Binder mutations against an archaeal SCP2 domain

The target is an SCP2 domain-containing protein from a Hadesarchaea archaeon. Its binding site combines nonpolar side chains from helices and a strand with a loop that offers hydrogen bonds.

Target sequence: MFAELANQNEGAKKLMQGWDKVVQFVVDGEDTREFYLEFKGGKVTFHVGKHPHPAFTMIGNKDIMWKLLTREEDATRAFMAKKYSIQGSLADAMKFGKIGQEVAKTAPSFK

Starting design, a 64-residue minibinder with three helices: SLMFARLAEEKYEFVRSRGASPELLSGLRRVIRALREGDEDEFERTIEEVDRLDREIAEFLRSQ

Folding the sequences together gives this model.
């Protein structure tokens, strides 16, 4: 789980200090699923549902969203191939991307 | 990064089509260039500038 890895990563925790934001995910397709990551107080938690004030939203089908969460596919390459979209704050998307890079440095991929 | 540069380009085209000021458009062009050419040393400065522009875009859209 991303939240568990980020909360244990010192580099990620430093980036999360004072960054109180919500990252929304919308899985297109069958039954639309919505979940979000809440960054608050220097940690991140996972929640099912839709938050009323997300900083930005990532939207894609179940396959691509799973591959991004497990790091099986590069987020930049998938975005440029139009496999998912991002709506909302660009600055917060950049910050989230940096946090993800820190997590990747200390966590093996799931393959 | 090309990904964030593409996102900034999308925001640029959107606000340009809605009549955004030359100042806002100029700031967005500067950020787009920085995101295409940027390295790790410029990241913090670039993100601060992007954050300011995000707020200016939000204000512009609210004034519509």

Every structure and binding effect here is computed rather than measured. Mutations are made in the current lead, the best binder so far, and judged against it. Residues belong to the binder unless marked as the target's.

Initially, helix 1 lies across target Phe79, Ile86 and Leu90, helix 2 reaches target Met94, and helix 3 runs along the target from Ser89 to Lys98.

Q: In helix 1, Leu7 packs against target Phe79, Ile86 and Leu90, and Ala8 grazes that Leu90. In helix 3, Glu40 grazes target Lys98, and Asp54 hydrogen-bonds to target Ser89 and the backbone of target Leu90 and Ala91. True or false: L7R/A8F/E40W/D54L strengthens predicted binding.

A: False; predicted binding gets weaker, and the mutant cannot be placed reliably. Putting a charge in a nonpolar patch and removing Asp54's hydrogen bonds are both plausible causes.

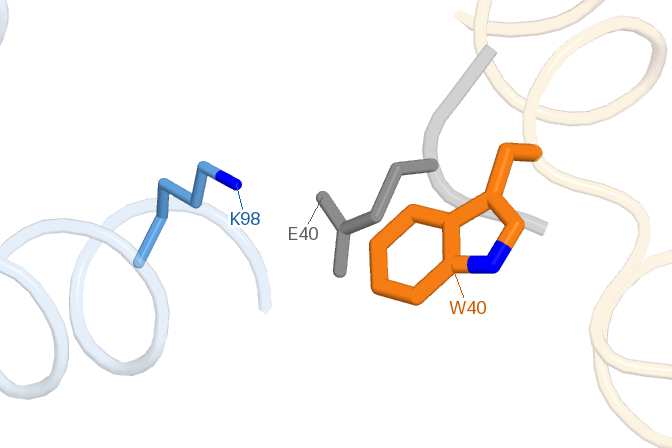
E40W near target Lys98, overlaid on the earlier design's pose, with the old side chain gray, the new one orange and the target blue. Only one of the repeated predictions is pictured each time, with dashes for its possible hydrogen bonds; the text follows the consensus of the predictions, so the two can differ.

Q: Leu7 occupies the nonpolar patch, Glu40 skims target Lys98, and Ile47 in helix 3 rests on target Ala91, Met94 and Lys95. Is the target predicted to be bound less tightly after L7Y/E40W/I47T?

A: No, about equally tightly. Tyr7 keeps leucine's contacts and hydrogen-bonds to the backbone of target Gly88, while Trp40 meets target Lys98 and Gln101. Thr47 makes only glancing contact, and Asp51 leaves target Ala91. Gains and losses may cancel, and the starting design stays.

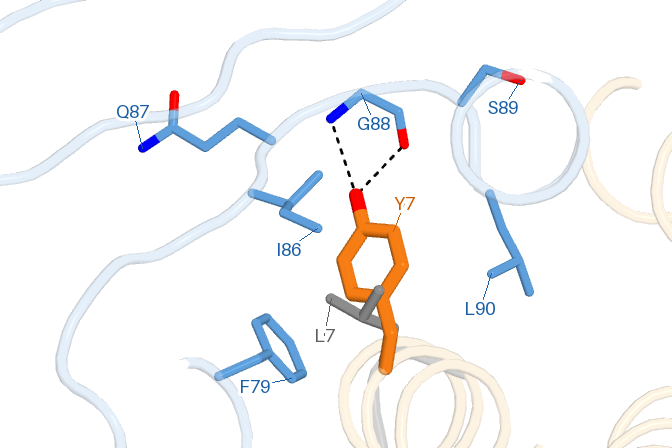
L7Y with target Phe79, Ile86, Gln87, Gly88, Ser89 and Leu90.

Q: In helix 1, Met3 contacts target Thr76 and Phe79, and Phe4 contacts target Leu90, Ala93 and Met94. Asp54 bonds around target Ser89. If the budget covers only predicted improvements, does M3R/F4A/D54M qualify?

A: It doesn't; predicted binding goes down, with no dependable bound arrangement. Alanine cannot fill a ring's space, nor can methionine replace aspartate's hydrogen bonds, so several losses probably combine.

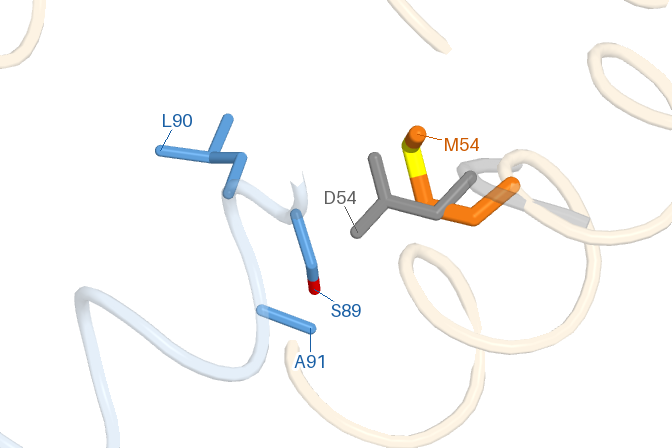
D54M with target Ser89, Leu90 and Ala91, overlaid on the earlier pose.

Q: Met3 touches target Thr76 and Phe79, while Tyr12 in helix 1 has no lasting target contact. In helix 3, Val50 touches target Leu90, Ala91 and Met94, and Asp54 bonds around target Ser89. After M3E/Y12V/V50L/D54R, is the binder expected to attach better?

A: No, less well, and its position becomes uncertain. Arginine cannot accept hydrogen bonds from backbone NH groups as aspartate can, which is one possible reason.

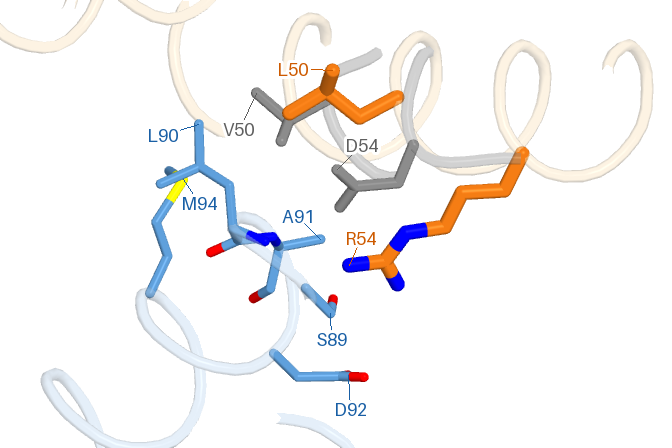
V50L/D54R with target Ser89, Leu90, Ala91, Asp92 and Met94, overlaid on the earlier pose.

Q: Met3 lies against target Phe79, and Phe4 and Ile47 against target Met94. Lys11 in helix 1 touches target Leu90 and hydrogen-bonds to the backbone of target Gly88. Does M3Y/F4M/K11T/I47A disrupt the modelled association?

A: Yes, modelled association is weakened, and the new contacts are unclear. Threonine is probably too short to keep lysine's hydrogen bond, though the packing changes may also matter.

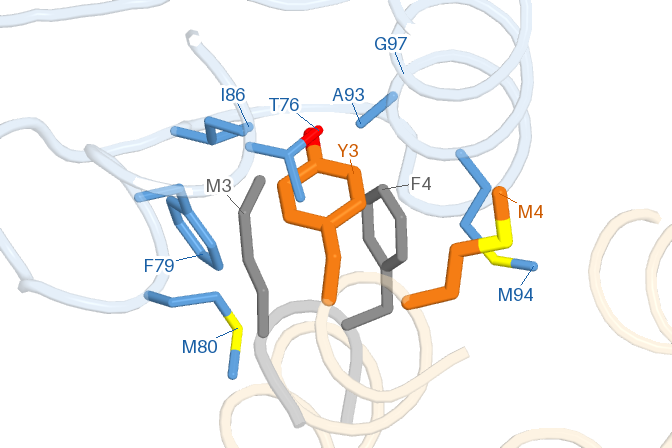
M3Y/F4M with target residues including Thr76, Phe79, Ala93 and Met94.

Q: Phe43 in helix 3 leans on target Met94 and Lys98. True or false: F43E strengthens predicted binding.

A: True, predicted binding improves greatly, and this mutant becomes the current lead. Glu43 still touches target Met94, and neighboring Glu44 gains a salt bridge with target Lys98, although Ile47 leaves target Ala91 and Lys95. Negative charge probably suits this lysine-bearing edge better than an aromatic ring does.

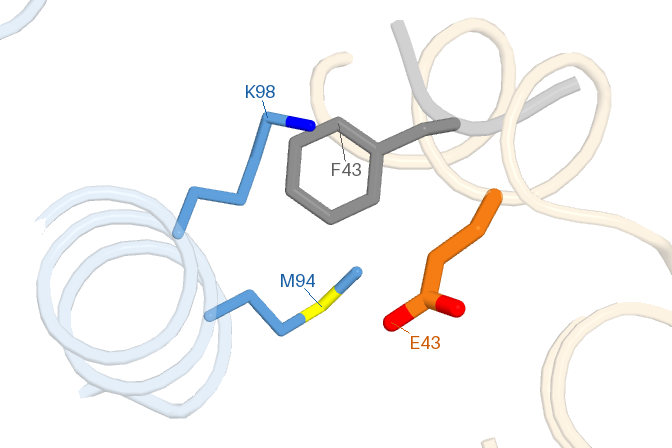
F43E with target Met94 and Lys98.

Q: In helix 1, Ala8 grazes target Leu90 and Glu10 grazes target Phe79. Glu43 rests on target Met94. Is the target predicted to be bound less tightly after A8L/E10K/E43L?

A: Yes, far less tightly, with no clear binding mode. Removing two acids and adding a lysine may be unfavorable near the target's lysines, and Leu8 may crowd the interface.

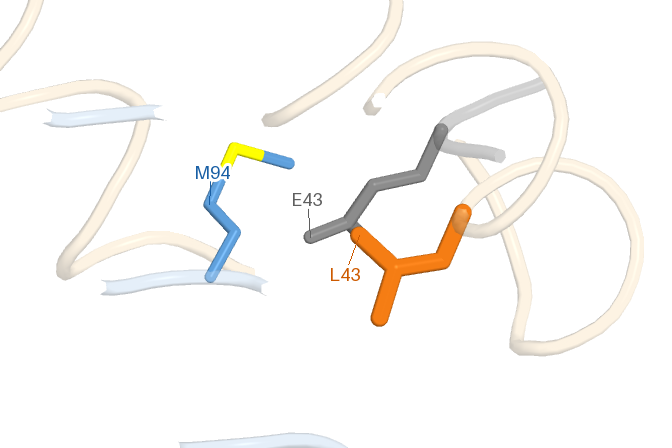
E43L with target Met94.

Q: Val15 in helix 1 makes no consistent contact with the target. On a budget limited to predicted improvements, does V15A qualify?

A: It doesn't; predicted binding goes down. Ala15 likewise stays clear of the target, so the contacts do not explain the decline.

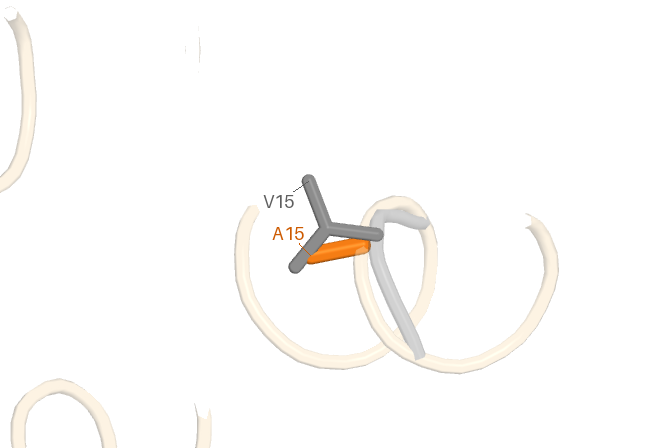
V15A, with no target residue close enough to draw.

Q: Phe4 and, lightly, Ala8 touch target Leu90. Leu35 in helix 2 meets target Met94, and Asp54 still bonds to target Ser89 and the adjoining backbone. After F4M/A8F/L35F/D54W, is the binder expected to attach better?

A: No, much less well, and no trustworthy complex emerges. Tryptophan lacks aspartate's accepting oxygens, and three new aromatic side chains may overfill the available space.

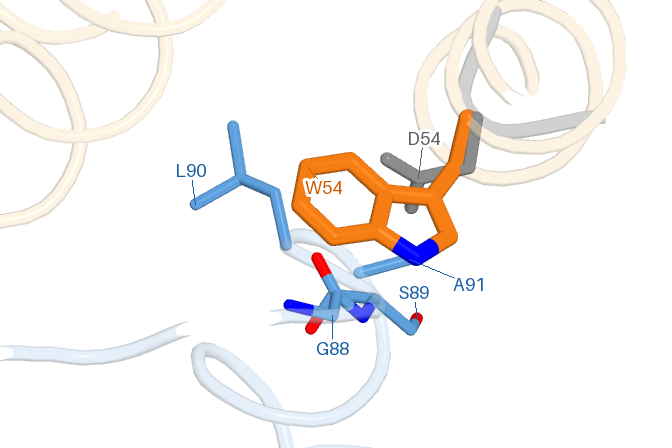
D54W with target Gly88, Ser89, Leu90 and Ala91, overlaid on the earlier pose.

Q: Leu2, at the start of helix 1, brushes target Met80. Does L2I disrupt the modelled association?

A: No, modelled association is essentially unaffected. Ile2 sits more fully against target Met80, but this peripheral contact seems to add little, and the mutation is not kept.

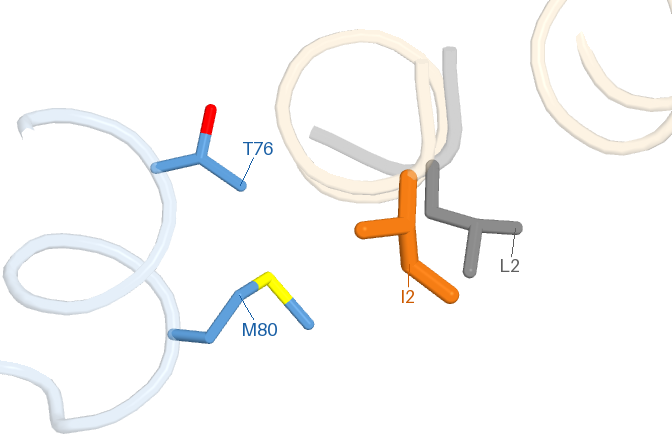
L2I with target Thr76 and Met80.

Q: Ile47 touches target Met94. Val15, Val31 and Phe60, in helices 1, 2 and 3 respectively, have no lasting target contacts. True or false: V15A/V31A/I47A/F60W strengthens predicted binding.

A: True, predicted binding improves, and all four mutations enter the current lead. Ala47 nestles against target Leu90, Ala91 and Met94. Asp51 replaces Asp54 in hydrogen-bonding to target Ser89 and the adjoining backbone. The Glu44 salt bridge goes, as does the packing of Leu35 on target Met94 and of Val50 on target Ala91.

A smaller residue at 47 may let helix 3 settle differently, but no single mutation can be credited. V15A is unfavorable alone and I47A appears in an earlier unfavorable group, so context probably matters.

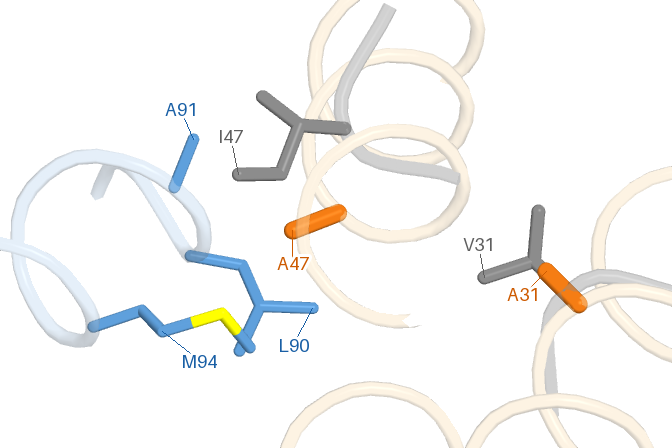
V31A/I47A with target Leu90, Ala91 and Met94, the earlier binder overlaid on the mutant's pose.

Q: Met3 contacts target Thr76 and Phe79, and Lys11 bonds to target Gly88. Asp51 bonds to target Ser89 and the backbone of target Leu90 and Ala91. Is the target predicted to be bound less tightly after M3H/K11H/D51W?

A: Yes, far less tightly, and the mutant's placement is unresolved. Replacing both Lys11 and Asp51 probably undoes the polar anchoring around the target's loop.

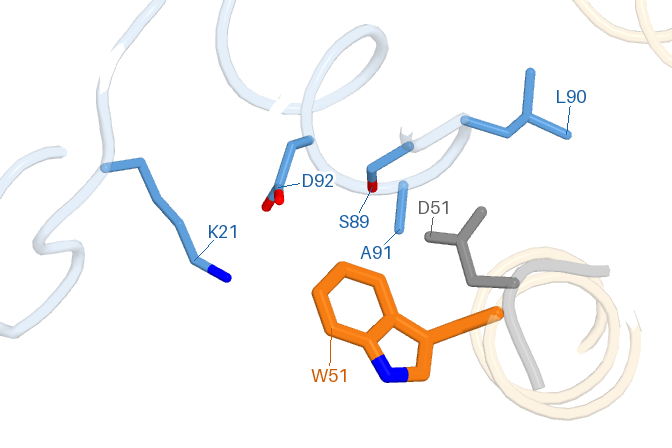
D51W with target Lys21, Ser89, Leu90, Ala91 and Asp92, overlaid on the earlier pose.

Q: Leu7 sits among target Phe79, Ile86 and Leu90. Ala8 grazes target Leu90, and Leu35 grazes target Leu90 and Met94. With funds only for predicted improvements, does L7P/A8G/L35F qualify?

A: It doesn't; predicted binding falls steeply, leaving no reliable contacts to inspect. Proline and glycine both tend to destabilize helices, so side by side they may distort helix 1.

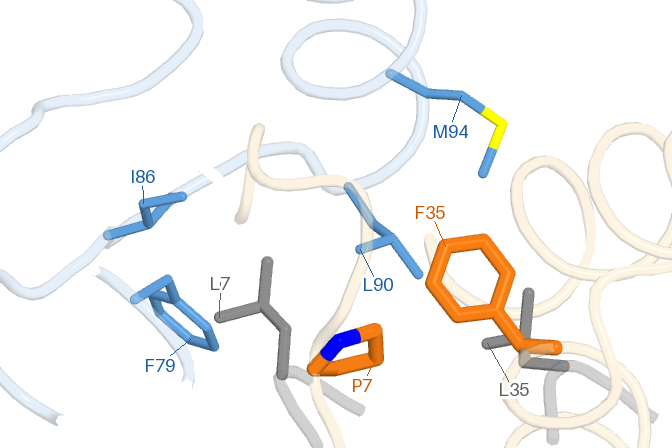
L7P/L35F with target Phe79, Ile86, Leu90 and Met94, overlaid on the earlier pose.

Q: Phe14 in helix 1 has no regular partner on the target. After F14E, is the binder expected to attach better?

A: No, about as before, so the current lead stays. Glu14 also finds no partner, which probably explains why such a large chemical change matters so little.

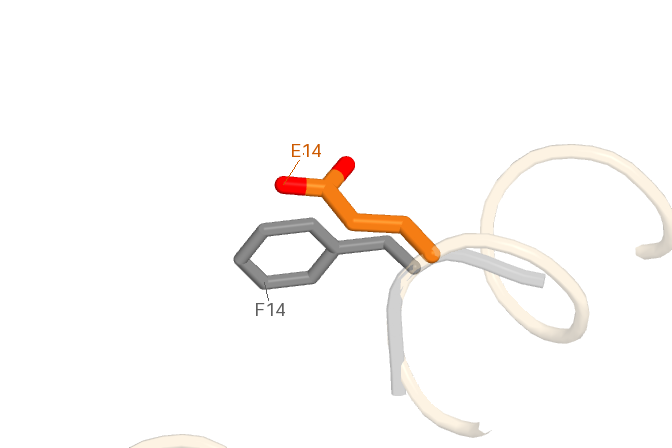
F14E, with no target residue close enough to draw.

Q: Ala20 lies in a loop, and Asp54 and Ile57 in helix 3; none now contacts the target consistently. Does A20G/D54E/I57T disrupt the modelled association?

A: No, modelled association is promoted, and this mutant becomes the current lead. Of the new residues only Glu54 reaches the target, brushing its Gly88. Lys11 regains packing on target Leu90 and Leu35 on target Met94, while Glu43 stops packing on target Met94 and Asp51 on target Leu90. The gain may be an indirect adjustment of fit, but the contacts give no clear cause.

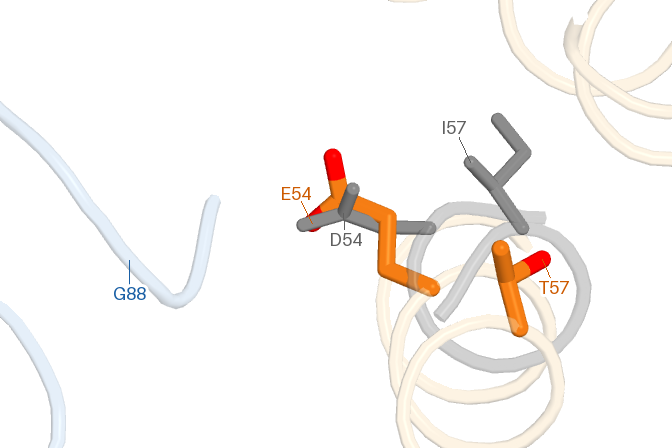
D54E/I57T with target Gly88.

Q: Ala8 and Glu10 skim target Leu90 and Phe79 respectively. Ala47 fits against target Leu90, Ala91 and Met94, and Asp51 bonds around target Ser89. True or false: A8I/E10L/A47Y/D51Y strengthens predicted binding.

A: False; predicted binding gets much weaker, with no settled orientation. Two tyrosines probably push helix 3 away while removing the carboxylate that anchors it.

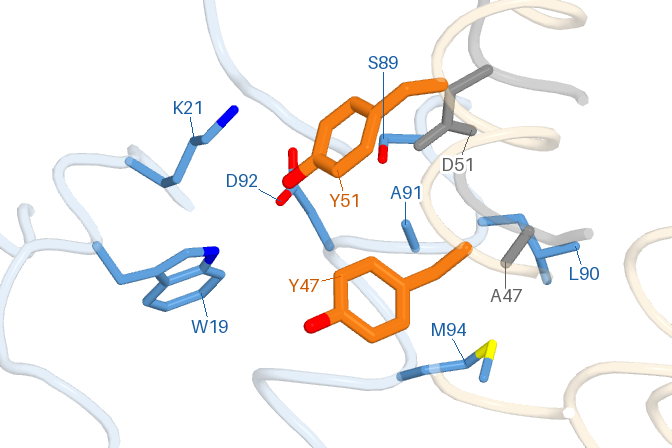
A47Y/D51Y with target residues including Ser89, Leu90, Ala91 and Met94, overlaid on the earlier pose.

Q: Met3 rests on target Thr76 and Phe79, and Ala47 on target Leu90, Ala91 and Met94. Asp51 bonds around target Ser89. Is the target predicted to be bound less tightly after M3E/A47E/D51E?

A: Yes, far less tightly, and the bound geometry is uncertain. Burying charges against nonpolar surfaces is likely costly, and Glu51 may be too long to reproduce aspartate's hydrogen bonds.

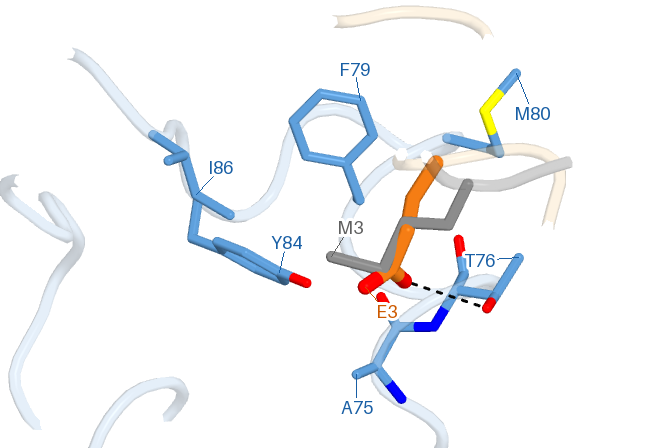
M3E with target Ala75, Thr76, Phe79, Met80, Tyr84 and Ile86.

Q: Leu2 grazes target Met80, and Glu10 target Phe79. Lys11 bonds to target Gly88, and both it and Ala47 touch target Leu90. If only predicted improvements are affordable, does L2M/E10M/K11V/A47F qualify?

A: It doesn't; predicted binding drops sharply, without a credible docked structure. Valine's side chain cannot hydrogen-bond, and phenylalanine probably exceeds the room at position 47.

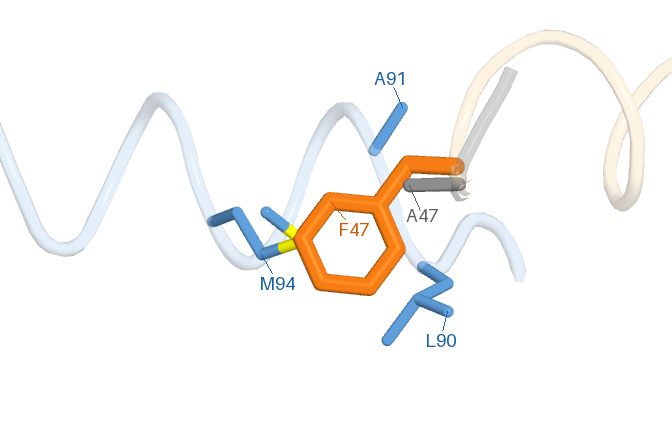
A47F with target Leu90, Ala91 and Met94, overlaid on the earlier pose.

Q: Phe4 covers target Leu90, Ala93 and Met94, and Leu7 covers target Phe79, Ile86 and Leu90. Gly20 and Thr57 lack stable target contacts. Does F4L/L7E/G20A/T57I disrupt the modelled association?

A: Yes, modelled association is severely disrupted, and new contacts cannot be assigned. A charged Glu7 in the nonpolar patch is a likely cause, although losing the Phe4 ring and reversing two retained mutations may contribute.

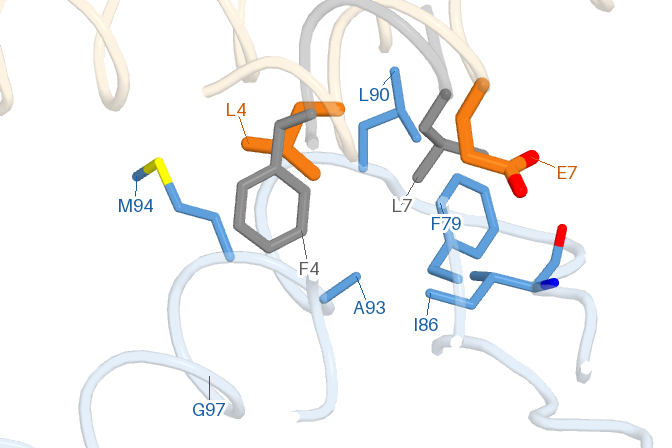
F4L/L7E with target Phe79, Ile86, Leu90, Ala93, Met94 and Gly97.

The best design overall carries V15A/A20G/V31A/F43E/I47A/D54E/I57T/F60W. It is predicted to bind far better than the start, and its interface is modelled with confidence.

Final sequence: SLMFARLAEEKYEFARSRGGSPELLSGLRRAIRALREGDEDEEERTAEEVDRLERETAEWLRSQ

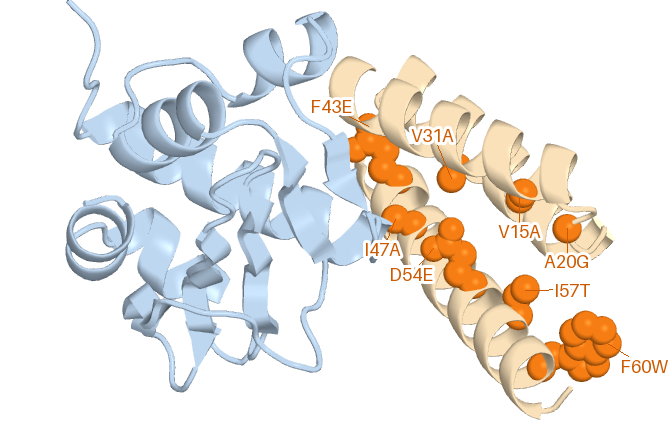
The whole final complex, with the target pale blue, the binder pale orange and side chains that differ from the start as orange spheres.

The predictions favor a binder that covers target Phe79, Ile86, Leu90 and Met94 with nonpolar side chains, here Met3, Phe4, Leu7 and Leu35; tyrosine at 7 is tolerated in one combination. Arg6, never varied, adds packing on target Phe79 and Met80 and a hydrogen bond to the latter's backbone. Around the target's loop, they favor a long donor, Lys11, for the backbone of target Gly88, and an aspartate for target Ser89 and the backbone of target Leu90 and Ala91, supplied first by position 54 and finally by 51. Helix 3 fares best with glutamate at 43, the only gain traced to a single mutation, and, in the final arrangement, a small alanine at 47.

The predictions argue against charge at 3, 7 or 47, bulky residues at 8, rings at 47 or 51, helix breakers in helix 1, and loss of Lys11 or the anchoring aspartate. Each of these cautions is inferred from mutants carrying several changes at once.